The target is the bacterial small ribosomal subunit protein uS4.

Target sequence: MEKIRKEREKSQQDNKAAGDKSEKKRGKKLSGYGIQLREKQKVKEIYGMRERQFKRFFDLATRSEGGAGENLLSLLERRLDNVVYRLKLAVTRTQARQIIVHGHILVNGKKVSSPSFLVDVNDKITLADKVVKKEKFVEQVIDKRLNIGIKVPEWLELNKQNRNGLVLRFPVRSDIQAPIEEHLIVELYSK

Starting minibinder sequence: HPPTPIEKQMNFLMPINAELYKRLQAALNKERTVEIIAEIEELERQILVVTTEIWRLLDEDDAQQ

Modelled complex:
């Protein structure tokens, strides 16, 4: 099960690397700016973000202590749409965003409809009560996915019985397995 | 009672979930091939399409109530 999840994530990263093959056919080497830009676009595609919002998260990352690149990746992982996906409540981050926007996700018992909401330690992520009461929906759409033997990331906890997610800590760089060179993004946004 | 649109989609989803479970069991038995991995990926794609429609239909029912 864990190997299958890792294989899926590697396949998604390999698809993003397909753009590099086009550039190799046209030239032998990317410029320093081109490498930096490609790394930014890779991260934006992973988390499903457009430039305006990505820049806002980068600016927020620079305001915190520590490395801006690591802070950026931690903020992107803490987005509610990513957390809903990581908890297996959604099949993709795009589906997770739709679920959130339509008011199906509660954070600490309160509806949160913003996919960009940043989770905090000890936040509890749950489904809205009207969703949970629909027995066949829950069985086939939710529980079948939660019982797939893929484990959630160590910084989160999933209770399959109650369908509750819990934020145990903030993610650190080692929790983010995608091959990202975040310093390239920091260099891109600096002159 | 004839099935609602959501029930029709869930009836379609049930065999896909069952087939995914079967393929995942084959993968755990170390009968991993490129074919089994590709079949799992296709089933996941089908699940995405169907569950996206089910979530949409759920939203329509809530709006009518």
């Amino acid at each position: 099960m864990e190997k299958i999840r890792k294989e899926r994530e590697k396949s998604q990263q390999d698809n993003k690397a397909a753009g590099d093959k086009s550039e190799k056919k046209r030239g032998k080497k990317l410029s320093g700016y081109g490498i930096q830009l490609r790394e930014k676009q890779k991260v934006k595609e992973i988390y499903g973000m457009r430039e305006r919002q990505f820049k806002r998260f980068f600016d927020l990352a620079t305001r915190s202590e520590g490395g801006a690149g690591e802070n950026l990746l931690s903020l992107l992982e803490r987005r509610l749409d990513n957390v809903v996906y990581r908890l297996k409540l959604a099949v993709t981050r795009t589906q997770a965003r739709q679920i959130i926007v339509h008011g199906h996700i509660l954070v600490n018992g309160k509806k949160v409809s913003s996919p960009s909401f940043l989770v905090d330690v000890n936040d509890k992520i749950t489904l809205a009560d009207k969703v949970v009461k629909k027995e066949k929906f829950v069985e086939q759409v939710i529980d079948k996915r939660l019982n797939i033997g893929i484990k959630v990331p160590e910084w989160l906890e999933l209770n399959k019985q109650n369908r509750n997610g819990l934020v145990l800590r903030f993610p650190v760089r080692s929790d983010i397995q995608a091959p990202i060179e975040e310093h390239l993004i920091v260099e891109l946004y600096s002159k | 009672h004839p099935p609602t649109p959501i029930e029709k989609q869930m009836n379609f989803l049930m065999p896909i979930n069952a087939e995914l479970y079967k393929r995942l069991q084959a993968a755990l038995n170390k009968e991993r091939t490129v074919e089994i991995i590709a079949e799992i990926e296709e089933l996941e794609r089908q699940i995405l399409v169907v569950t996206t429609e089910i979530w949409r239909l759920l939203d329509e029912d809530d709006a009518q109530q």

All structures and binding effects described here are computed predictions, not measurements.

## Candidate 1

Q: Any binding penalty from the binder changes L24F+E44W+T51L?

A: Yes, a large predicted penalty against the starting design. In the binder's first helix, F24 loses leucine's contacts with target M1, I4 and I148. In the second, W44 gives up salt bridges to target R8 and R145, and L51 cannot hydrogen-bond to target Q95. Any of these losses could contribute.

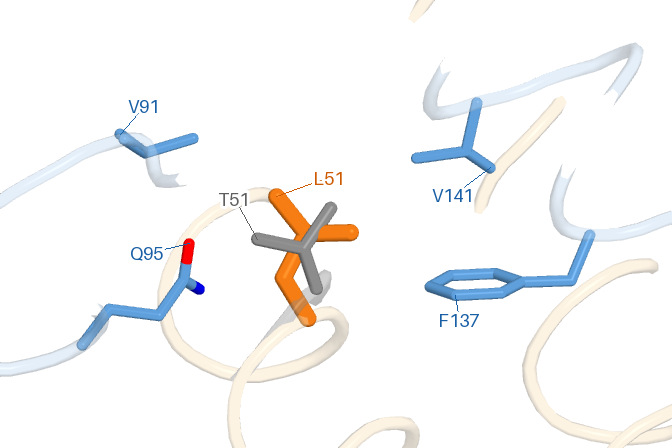
T51L near target V91, Q95 and V141, with the old side chain gray, the new one orange and target residues blue. These views use one predicted model apiece and draw its polar contacts as dashes; a bond that most other predictions lack is treated as absent in the text.

## Candidate 2

Q: Would M10Y+W55M be a step backward for this binder?

A: Yes, predicted binding worsens sharply. Binder Y10 keeps methionine's partners and adds a hydrogen bond to the backbone of target F137. Binder M55, however, misses target H104 and V131, which tryptophan reaches. Losing that broad ring seems the likelier cause.

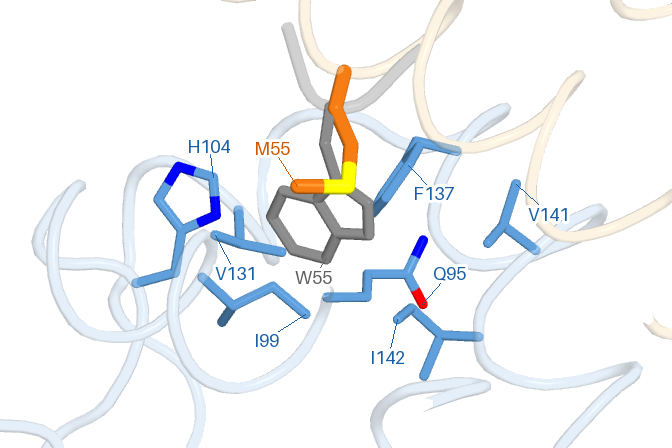
W55M beside target I99, H104, V131 and F137.

## Candidate 3

Q: How does N17T+L20Y affect affinity for the target?

A: Predicted affinity decreases. Binder N17 hydrogen-bonds to target Q140 and rests against K144, whereas the shorter threonine finds no lasting partner. Binder position 20 only grazes target I148 with either side chain, so suspicion falls mainly on N17T.

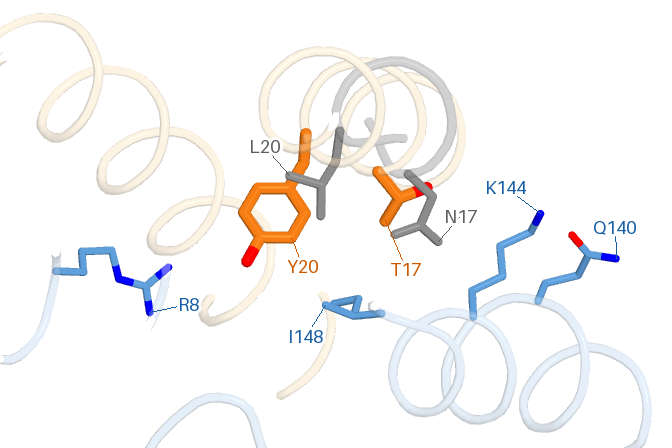
N17T+L20Y with target Q140, K144 and I148.

## Candidate 4

Q: Does M10Y+M14E+T52H carry a binding penalty?

A: None is predicted, and no bonus either. Binder Y10 gains contact with target Q140 as E14 largely lets it go, and binder H52 hydrogen-bonds to target Q98 instead of Q95. These exchanges may cancel, or each may matter little.

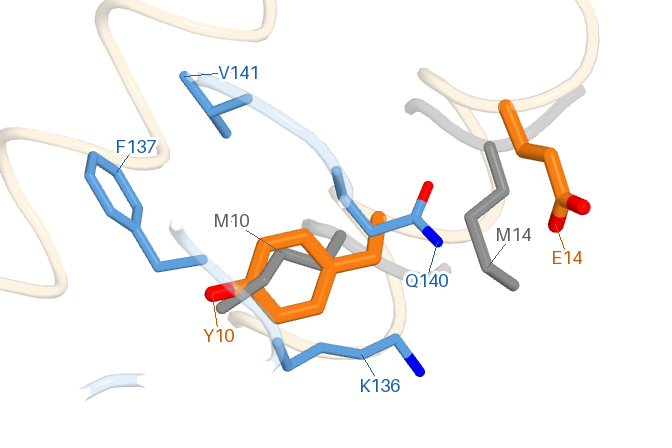
M10Y+M14E near target K136, F137 and Q140.

## Candidate 5

Q: Would T51V+T52N+D62E set the binder back?

A: Yes, predicted binding is far worse. Valine lacks the hydroxyl that binder T51 offers target Q95, but this candidate cannot be placed reliably on the target, so its contacts offer no explanation.

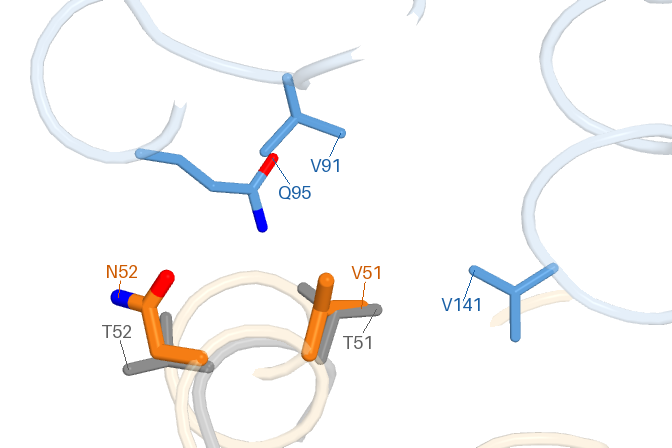
T51V+T52N with target V91, Q95 and V141.

## Candidate 6

Q: What does D59H do to affinity?

A: It has no discernible predicted effect. Binder H59 still leans against target H102 but loses aspartate's hydrogen bonds to H102 and H104, suggesting that those bonds add little. The starting design remains the best design so far.

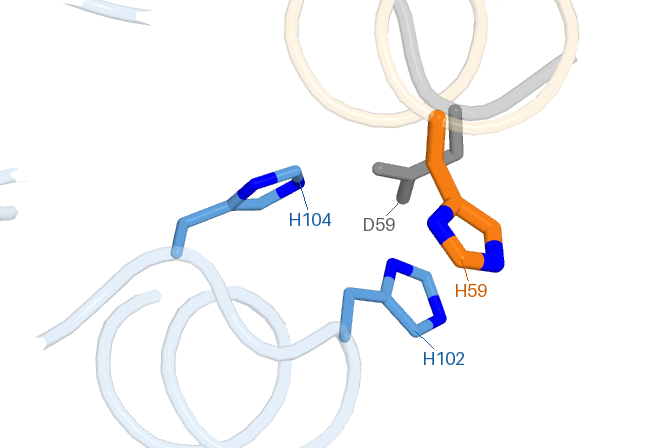
D59H beside target H102 and H104.

## Candidate 7

Q: Any binding penalty from E44D+L48V+T51V?

A: Yes, a heavy one is predicted. The shorter binder D44 keeps a salt bridge to target R145 but not R8. Both new valines retain nonpolar contacts, yet neither engages target Q95. Reduced reach and the missing hydroxyl may both hurt.

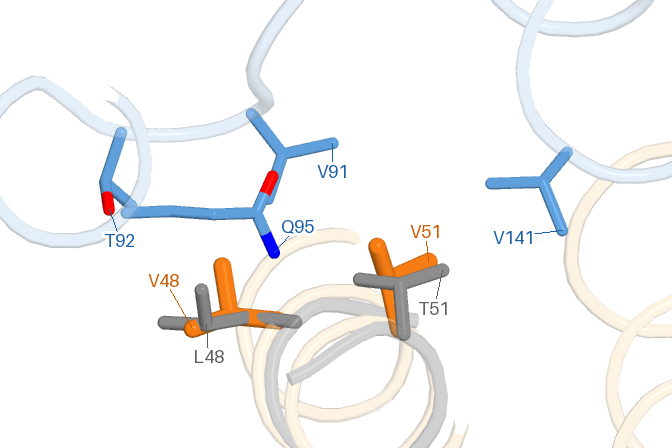
L48V+T51V near target V91, T92, Q95 and V141.

## Candidate 8

Q: Is W55I a step backward?

A: Yes, modelled binding worsens greatly. Binder I55 touches target I99, H102 and H104 but loses Q95, V131 and F137, and the binder shifts. This lone change suggests that a compact, branched side chain cannot span the patch that tryptophan covers.

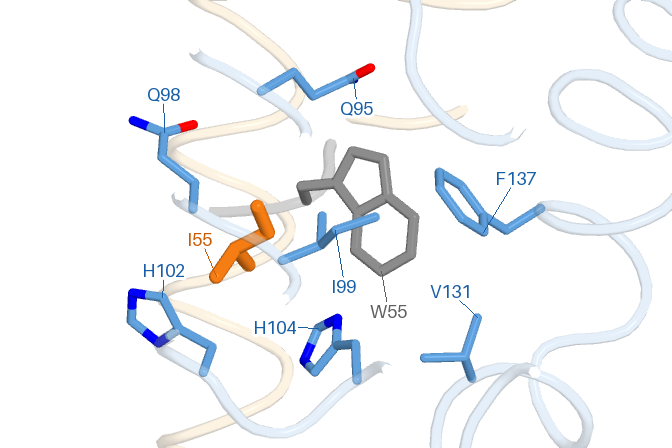
W55I among target Q95, I99, H102, H104 and F137.

## Candidate 9

Q: What is the effect of W55L+D59S on affinity?

A: Computed affinity falls steeply. Binder L55 gains a backbone hydrogen bond with target H104 but loses Q95 and V131, while binder S59 drops aspartate's hydrogen bonds. Since D59H sheds those bonds without evident cost, W55L is the stronger suspect.

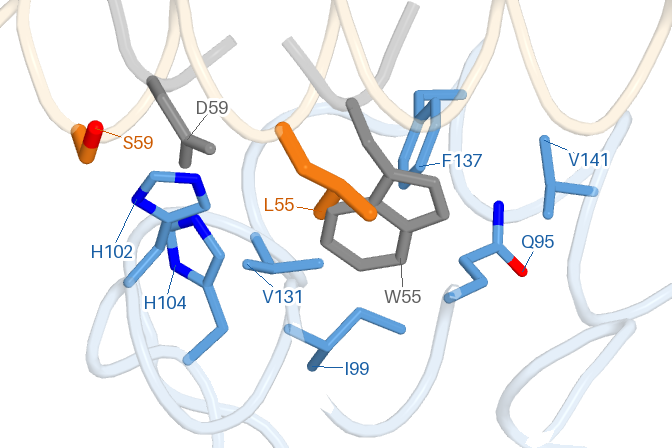
W55L+D59S with target I99, H102, H104 and F137.

## Candidate 10

Q: Does D62I bring a binding penalty?

A: None; it brings a predicted bonus. Binder D62 only skims target H104, K130 and K134, whereas isoleucine settles against K130, plausibly along the lysine's nonpolar stem. Nearby, binder L58 gains target V131, and binder D61 forms a salt bridge with target K134. D62I is carried forward in the best design so far.

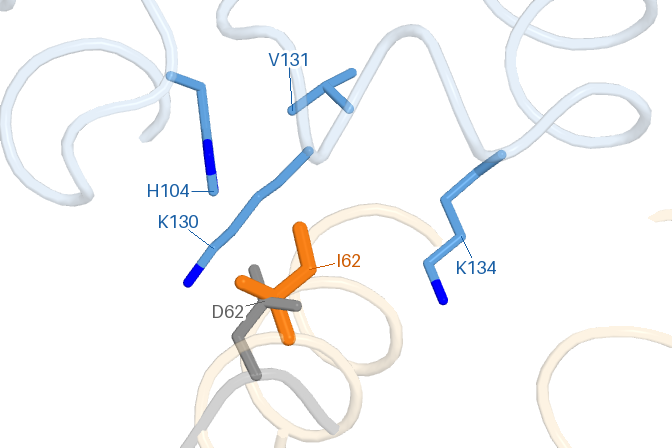
D62I near target H104, K130, V131 and K134.

## Candidate 11

Q: Would I54L+I62L be a step backward?

A: No, predicted binding stands about still. Binder L54 keeps target F137 and V141, and binder L62 keeps target K130. Both sites appear to accept either hydrophobic shape. Neither change is kept.

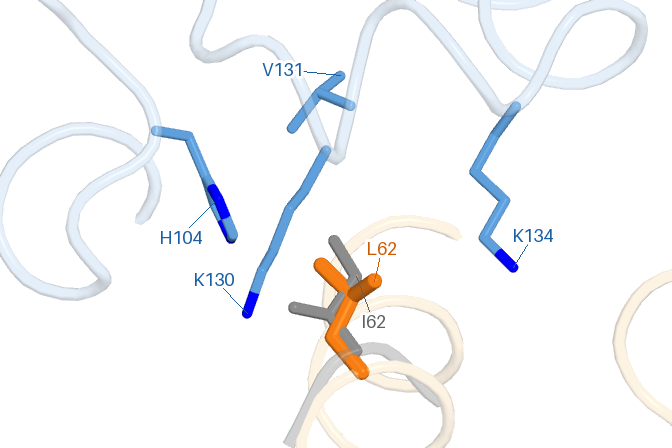
I62L beside target K130, V131 and K134.

## Candidate 12

Q: How does affinity respond to T52N+L58F+I62L?

A: No clear difference is predicted. Binder N52 preserves the hydrogen bond to target Q95, and binder L62 stays on target K130. The larger binder F58 adds target H104, but the salt bridge from binder D61 to target K134 disappears, perhaps offsetting that gain. These changes are not kept.

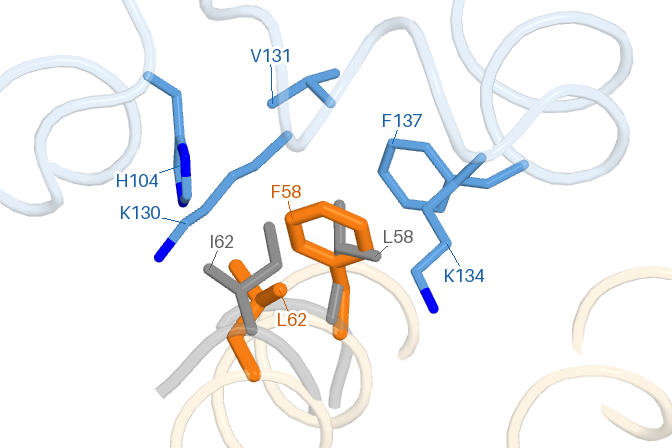
L58F+I62L with target H104, K130, K134 and F137.

## Candidate 13

Q: Any cost to binding from I47M+T51Y?

A: Yes, a large predicted cost. Both new side chains touch target V91, but binder position 51 loses its hydrogen bond to target Q95. Binder N17 also loses its bond to the target Q140 backbone, and binder E44 its salt bridge to target R145. The added bulk may disturb these polar pairings.

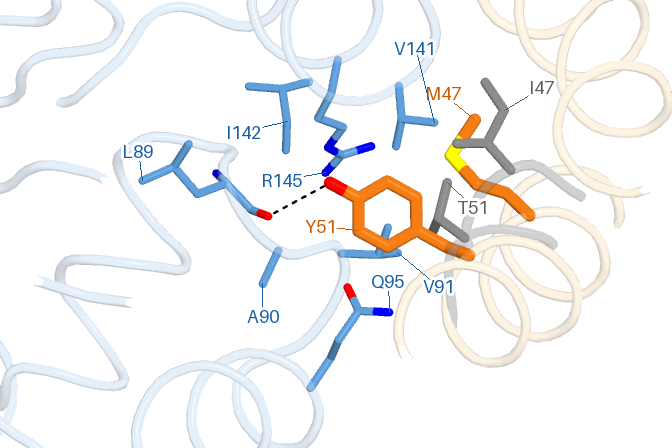
I47M+T51Y near target V91, Q95, V141 and R145.

## Candidate 14

Q: Would the binder lose ground with L24P+E44R+D59N?

A: Yes, expected binding is much weaker. Binder P24 loses target I148 and may distort the first helix. Binder R44 replaces the partner of target R145 with a like charge. Binder N59 keeps the hydrogen bonds to target H102 and H104, making it the least likely cause.

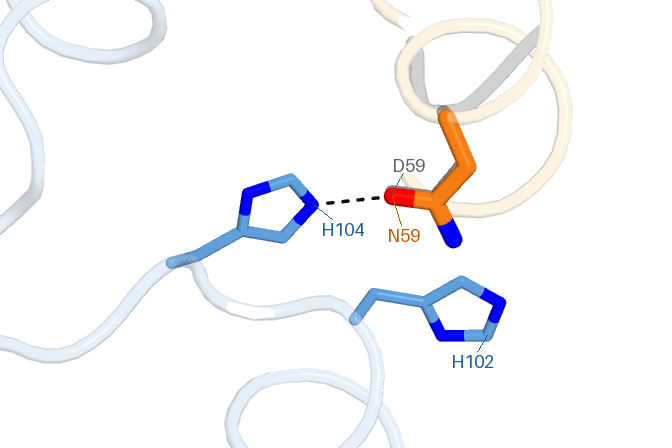
D59N with target H102 and H104.

## Candidate 15

Q: What effect does L48S+W55Y+L58V have on affinity?

A: Predicted affinity increases, although each new side chain touches less of the target. Serine keeps only target V91, tyrosine keeps Q95, I99 and F137, and valine keeps F137. The binder shifts, bringing its N11, M14 and Y21 to target K136, V141 and K144, respectively. These first-helix gains may outweigh the losses. This becomes the best design so far.

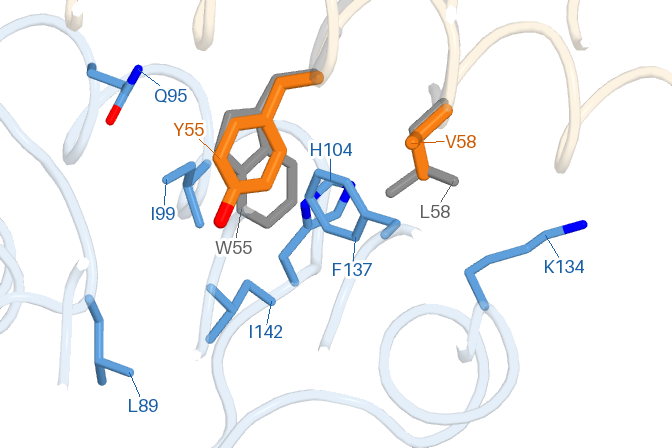
W55Y+L58V among target Q95, I99, K134 and F137.

## Candidate 16

Q: Any binding penalty from S48L+Y55W?

A: None; the prediction is a bonus, and both reversions are kept. Binder L48 regains target T92 and Q95. Binder W55 leaves target Q95 but adds H104, V131 and I142, so fuller nonpolar coverage probably helps. Only L58V now separates this design from candidate 10, which points to valine as beneficial, perhaps by letting the binder seat differently.

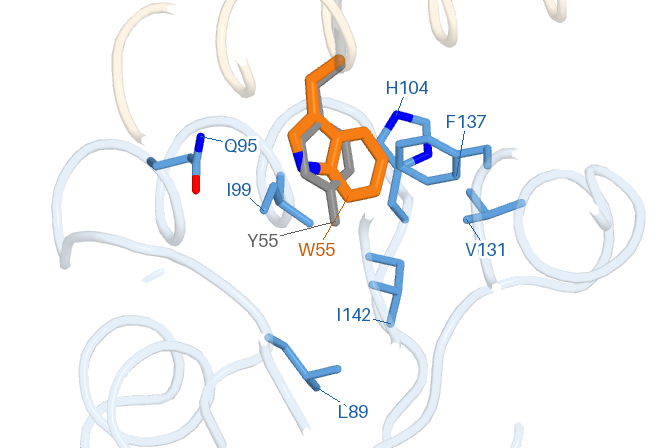
Y55W beside target I99, H104, V131, F137 and I142.

## What the predictions favor

The best design overall is candidate 16, which carries L58V+D62I. Its interface is modelled with confidence, and its predicted binding is far better than the starting design's.

Final sequence: HPPTPIEKQMNFLMPINAELYKRLQAALNKERTVEIIAEIEELERQILVVTTEIWRLVDEDIAQQ

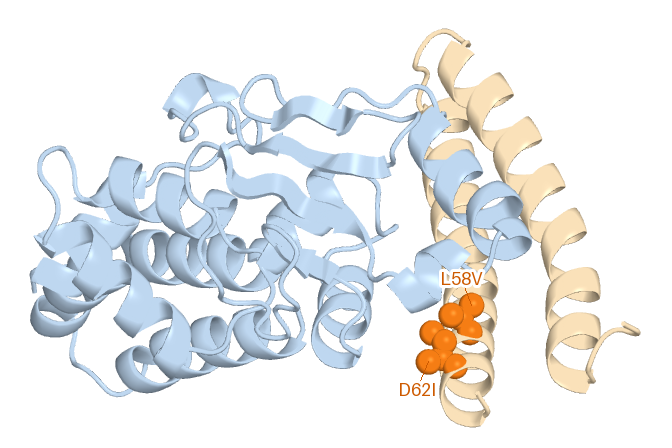
The whole final complex, with the target pale blue, the binder pale orange and side chains that differ from the start as orange spheres.

The predictions favor a large aromatic at binder position 55, against target I99 and F137. Tryptophan with leucine at 48 fares best, while tyrosine appears workable. Further along the binder's helix, they favor a small valine at 58 and a hydrophobic residue at 62, facing target K130. Isoleucine or leucine serves at both 54 and 62, and positions 52 and 59 tolerate some variation.

They also favor keeping binder N17 for the target Q140 backbone, binder E44 for target R145, binder T51 for target Q95 and binder L24 for target I148, although this evidence comes only from combined changes. The binder changes they disfavor are aliphatic side chains at 55 and combinations that put a nonpolar or bulky residue at 51, replace the glutamate at 44, or cost the first helix its contacts at 17 or 24.